# Editing a minibinder against Natterin-3

The target, Natterin-3 from Termitoidae (possibly a single domain): MSGACWVGAAYGSVPEGAVHAGYDKDGGRLFVGRTFYESDIMPAKIVPNQGTAYVSYDGQEHPVMHYEVLCNVESLWKTARDGRVPPNALHVGCTKIGERLYVGRVSHDGTLTPGKVHPSHRVCYIPYDGLEIPFKEYEVLVTK

The starting 69-residue minibinder: NEEEKKERLRELMKLLEEGKITEEEIEELIELMAELIGHPAFKDYMSNMARTNPEVFKVTMQNHWRKLQ

The site lay mostly on the target's strands: a hydrophobic patch at F36 and I41, a stretch from W6 to A10, the side chains of H66 and E68, and an edge at C94 to K96. All the structures and binding outcomes here were computational predictions, and none was measured.

## Helices 3 and 4

The first mutant combined A50L and H64I. Binder A50 had no steady target contact, while H64 rested on target F36. It scored above the start and became the running best. I64 still met F36, perhaps a better partner for a nonpolar side chain, but L50, though away from the target, could also have contributed.

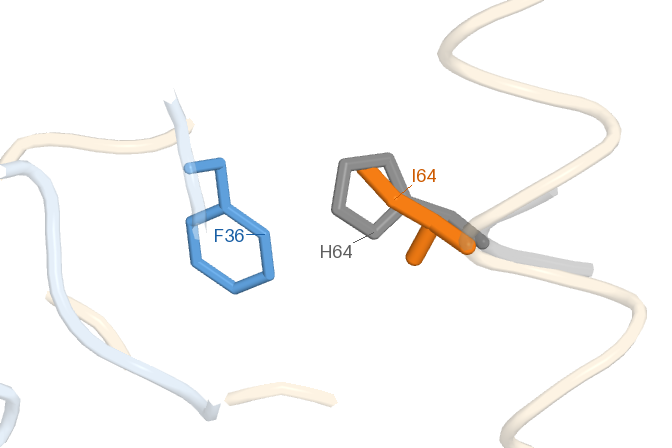
H64I beside target F36, with the old side chain gray, the new one orange and target residues blue. These views use one predicted model apiece and draw its polar contacts as dashes; some don't hold up in repeat predictions, and the text doesn't count them.

Next came N48Q and N63E. Binder N48 hydrogen-bonded to target E68 and the W6 backbone, and N63 grazed target H66. Predicted affinity fell sharply. Q48 kept the W6 bond but lost the one to E68, while E63 bonded to H66. Asparagine's shorter reach may have suited that bridge.

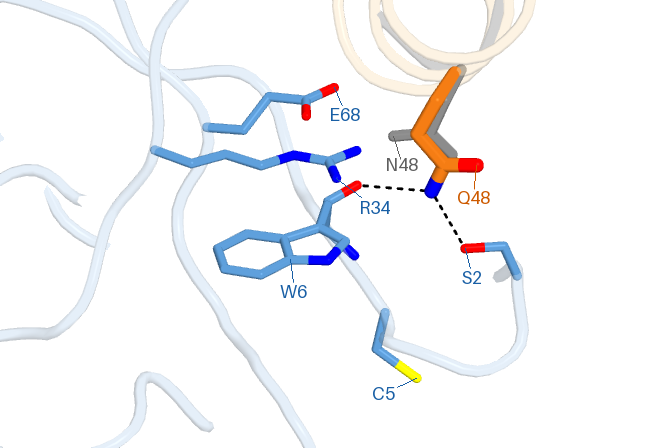
N48Q near target W6, R34 and E68.

V56L enlarged a helix 4 valine lying against target G8 and A9. Predicted binding was greatly reduced. L56 also reached target H66, while binder V59 lost its contact there, suggesting little room for a larger side chain.

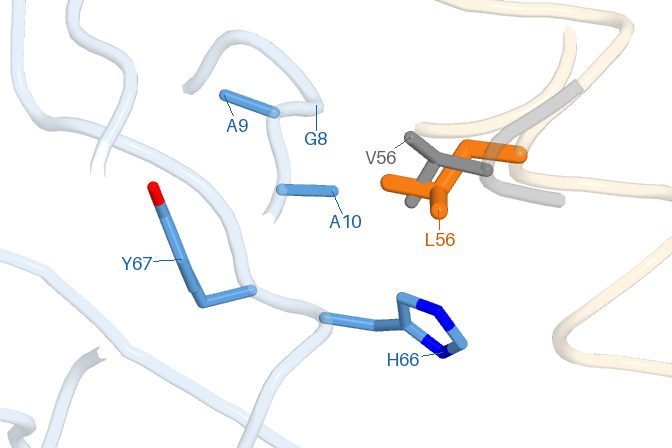
V56L near target G8, A9 and H66.

F42K and Y45F changed helix 3's aromatics. Binder F42 touched target F36; Y45 lay across target R34, T35, F36, I41 and E68 and bonded to the F36 backbone. The mutant scored below the running best. K42 reached target I41 and the S39 backbone, but F45 lost the hydrogen bond and R34, and binder H39 lost several contacts. Either edit could have been responsible.

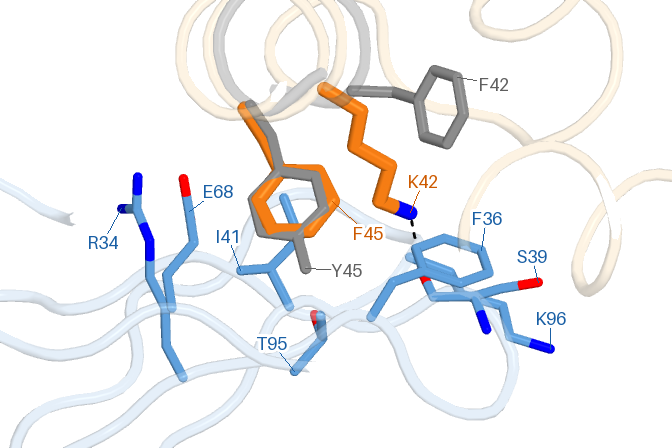
F42K and Y45F around target F36, I41 and E68.

## The loops and their neighbours

P40S replaced a loop proline that brushed target C94 to K96 and G98, and N53Y replaced an asparagine bonded to the target's G8 backbone. The pair was expected to hurt badly. No reliable pose emerged; a looser loop or a bulky ring against G8 might explain that.

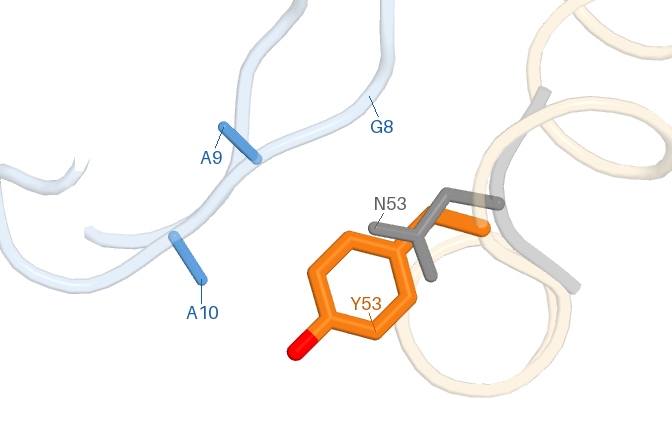
N53Y beside target G8, A9 and A10.

N53H and V56K altered that same asparagine and the valine over target G8 and A9. This mutant scored far below the running best, without a dependable pose. Both side chains grew, plausibly crowding a close approach to the strand.

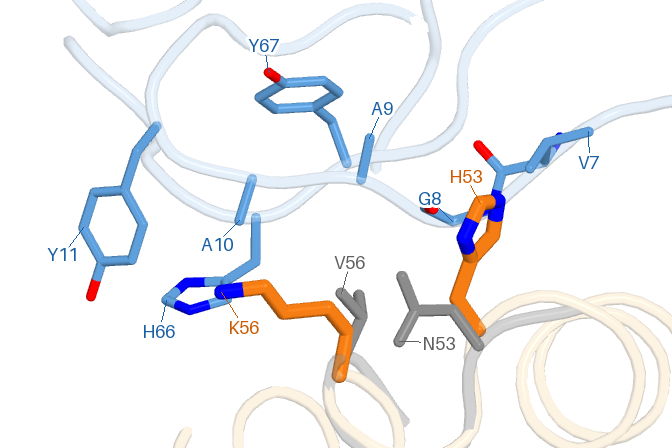
N53H and V56K near target G8, A9 and H66, laid onto the earlier design's pose.

V56M came with V59H, at a binder valine resting on target H66. Predicted affinity dropped steeply, and the model could not place the binder with confidence. Neither edit was isolated, but the result again fitted a tight space at position 56.

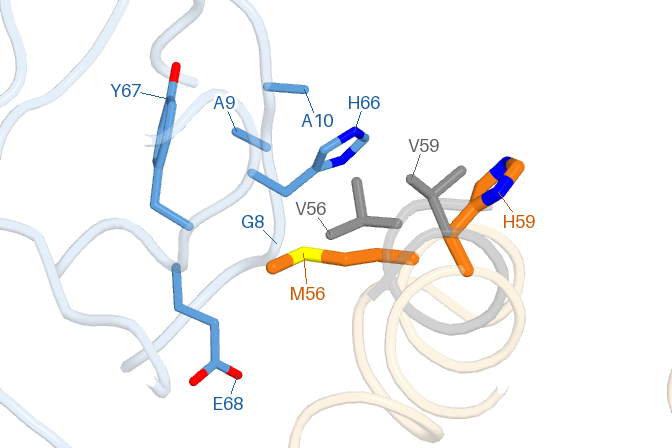
V56M and V59H near target G8, A9 and H66.

In helix 2, I26M changed a residue with no lasting target contact. I37V shortened one that touched target F36 and bonded through its backbone to K96. Predicted binding was essentially unchanged, and the edits were not kept. V37 lost the bond but still met F36, so a smaller side chain seemed tolerable.

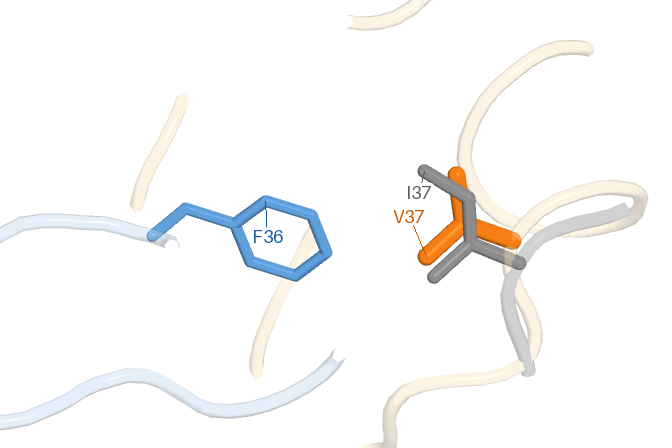
I37V beside target F36.

H39F was paired with P40K, at the proline skimming the target's edge. Binder H39 touched target F36, I41, C94 and K96 and bonded to the C94 and T95 backbone. Predicted binding was strongly reduced. F39 touched more residues but made no hydrogen bonds, and K40 had no steady contact. Extra packing may have been a poor substitute for polar pairing.

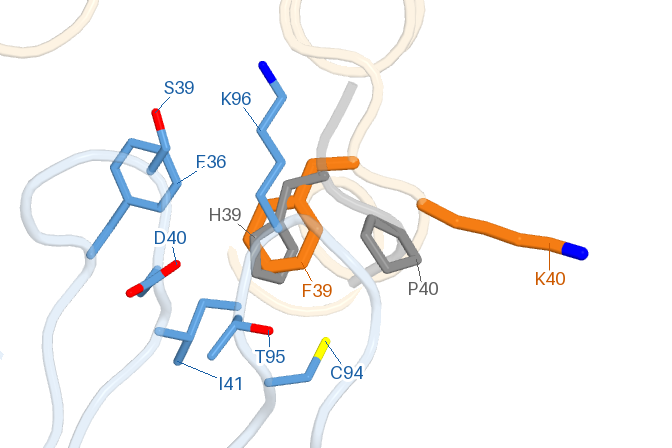
H39F and P40K near target F36, I41 and C94 to K96.

G38I replaced a loop glycine just within reach of target K96, and M49E a helix 3 methionine lying on target E68. The mutant scored well below the running best. E49 put like charges together, I38 made no steady contact, and binder H39 lost its bond to target T95. Repulsion, a strained loop or both were plausible causes.

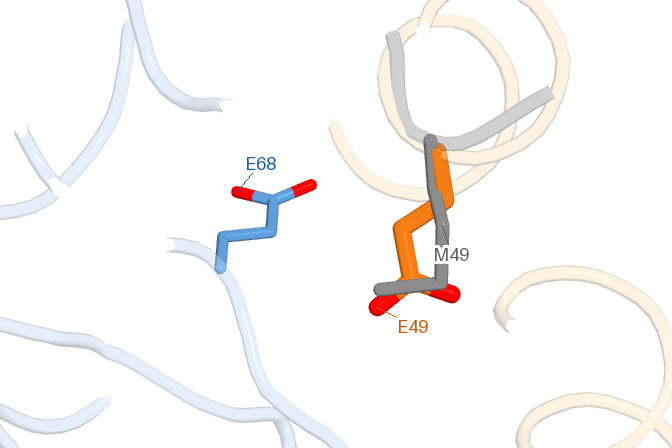
M49E beside target E68.

## Around the F36 patch

Y45F was then tried alone, removing the hydroxyl from the ring that spanned the patch and bonded to the target's F36 backbone. Predicted affinity rose, and this became the running best. F45 kept all the packing, and binder M49 gained a backbone bond to target E68. The hydroxyl's bond may not have repaid the cost of burying it. This also pointed to F42K as the liability in the earlier pair.

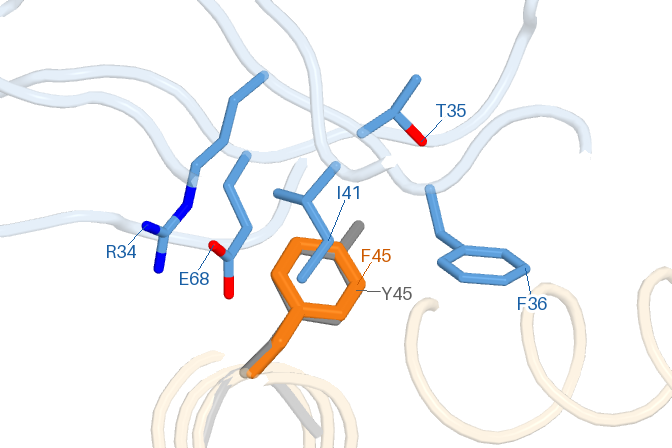
Y45F against target R34, T35, F36, I41 and E68.

I37T and H39N followed, at the isoleucine touching target F36 and K96 and the histidine bonded to the C94 and T95 backbone. Predicted binding was improved, and both were carried forward. T37 kept only F36. N39 kept both bonds and added one to the target's S39 backbone, while binder P40 settled onto target C94 and G98. A compact amide may have let the loop sit closer, though neither edit was tested alone.

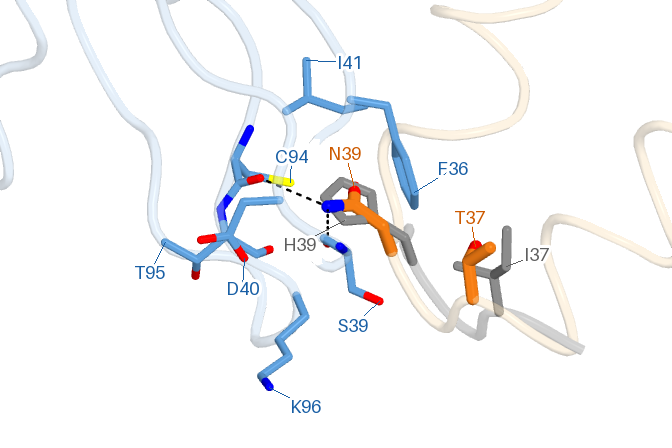
I37T and H39N near target F36, S39, C94 and T95.

A41T changed a binder alanine that grazed target I41 and C94, and F45N changed the ring covering the patch. Together they were expected to hurt severely, and no credible pose was found. Losing the ring's broad hydrophobic contact was a likely cause, although threonine could also have interfered.

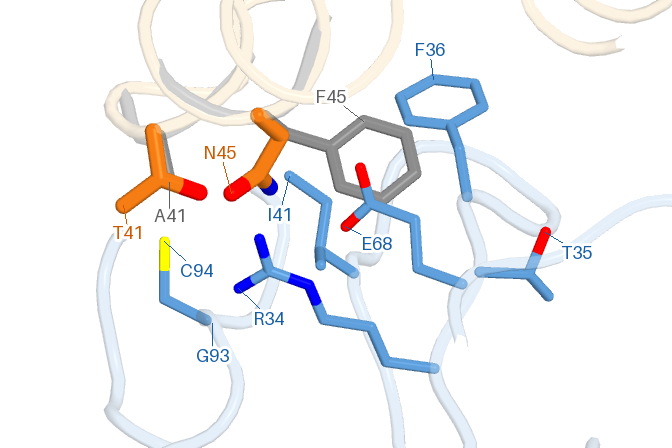
A41T and F45N near target F36, I41 and C94, laid onto the earlier design's pose.

In helix 4, N63K and I64F altered residues lightly touching target H66 and resting on F36, respectively. Predicted affinity fell. K63 bonded to H66 and F64 still met F36, but binder P40 lost target G98 and V56 lost G8. The larger side chains may have shifted the binder.

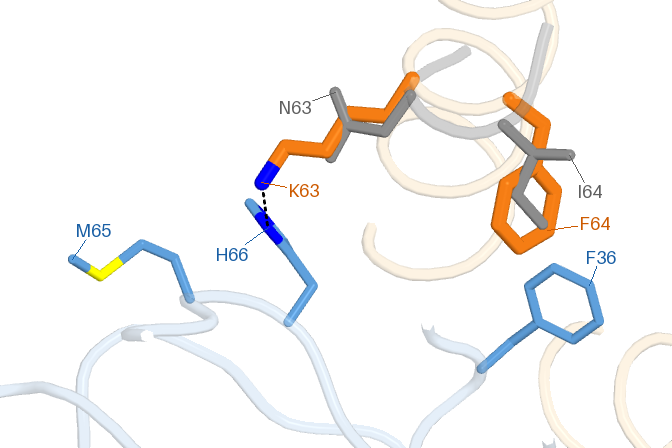
N63K and I64F near target F36 and H66.

F45N returned with N48D, changing both the ring over the patch and the amide linking target W6 and E68. The mutant scored far below the running best, with no trustworthy pose. Besides losing the ring, it would have placed a negative charge near E68.

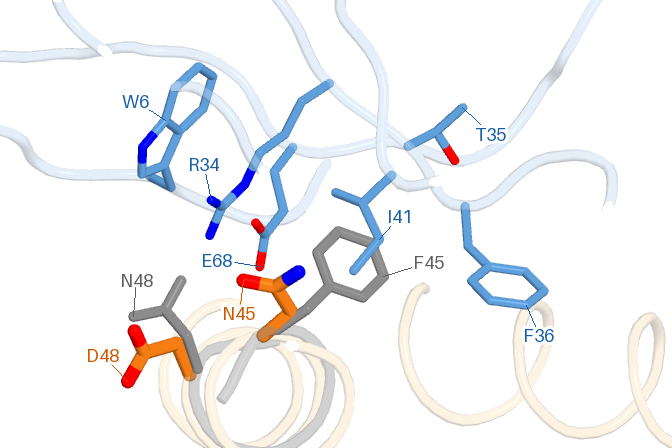
F45N and N48D near target W6, F36 and E68, laid onto the earlier design's pose.

F45D, at the same ring, was combined with T52F, at a threonine touching target V7 and bonded to the G8 backbone. Predicted binding was drastically reduced, and the pose was uncertain. An acid would have suited the hydrophobic patch poorly, and phenylalanine lacked threonine's hydroxyl.

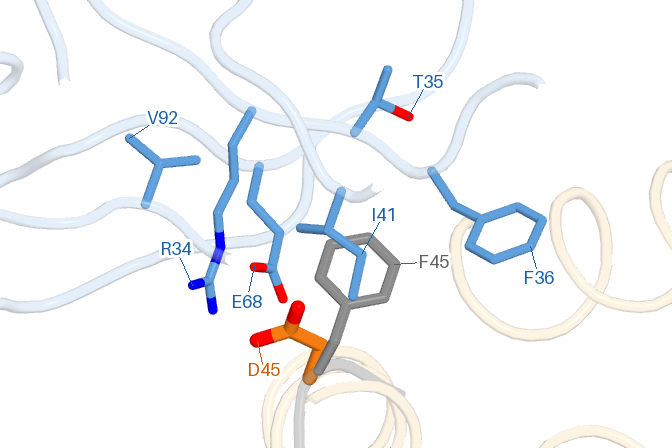
F45D near target F36, I41 and E68, laid onto the earlier design's pose.

## E68 and the exposed backbone

M49R replaced the methionine that lay on target E68 and bonded to it through the backbone. Predicted affinity fell a long way. Yet R49 kept those contacts, added a salt bridge to E68 and reached target Y67, while binder V56 lost target G8. The contacts did not readily explain so large a drop; as with glutamate, a charge here may have been costly to bury.

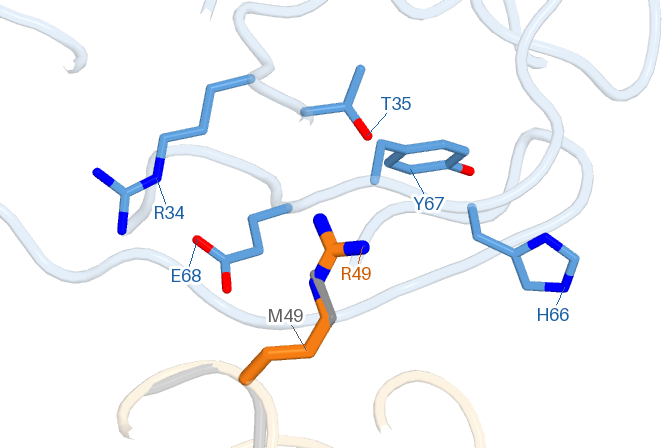
M49R near target Y67 and E68.

N39D and N53L changed the loop asparagines, one bonded to the target backbone at S39, C94 and T95, the other at G8. The mutant scored far below the running best and gave no convincing pose. Neither new side chain could donate a hydrogen bond, which may have left backbone carbonyls unpartnered.

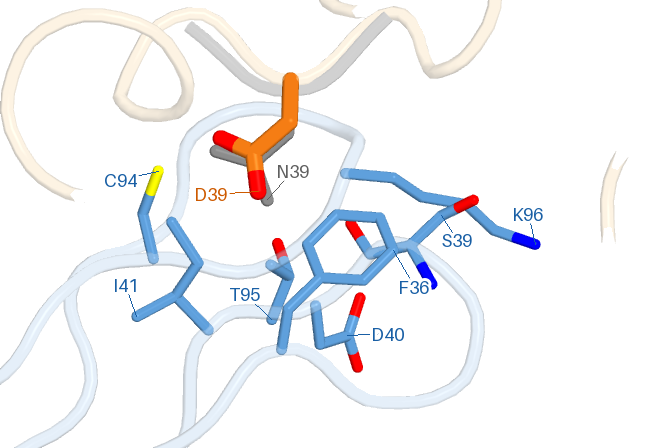
N39D near target S39, C94 and T95, laid onto the earlier design's pose.

## What this target wants

The best design carried I37T, H39N, Y45F, A50L and H64I, and scored far above the start with a confidently predicted interface: NEEEKKERLRELMKLLEEGKITEEEIEELIELMAELTGNPAFKDFMSNMLRTNPEVFKVTMQNIWRKLQ

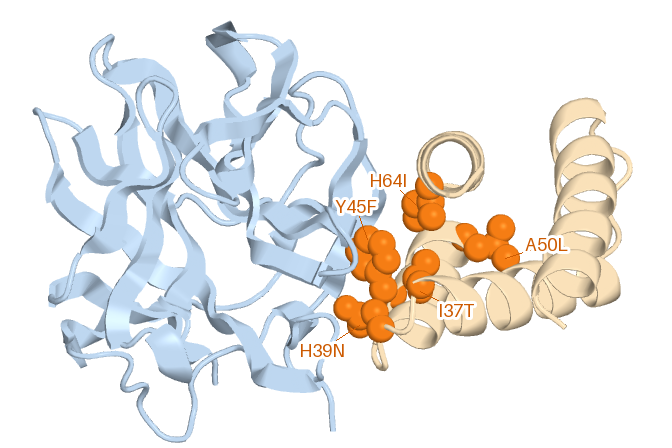
The final complex, target pale blue and binder pale orange, with side chains that differ from the start as orange spheres.

The predictions favored hydrophobic cover for the target's F36 patch: phenylalanine at binder position 45, flanked by F42 and I64, with T37 alongside. They favored compact hydrogen-bonding side chains facing the target's backbone: N39 at S39, C94 and T95, N48 at W6, and T52 and N53 at G8. Binder P40 lay on target C94 and G98, uncharged M49 on E68, and the small V56 and V59 on G8, A9 and H66. The unedited binder K67 formed a salt bridge with target E38.

The changes to avoid, on these predictions, were extra bulk at binder position 56, either charge at 49, lysine at 42, small polar residues at 45 and loss of the hydrogen-bond donors facing the backbone. Much of that evidence came from paired edits, but even among single edits an added contact did not guarantee better predicted binding.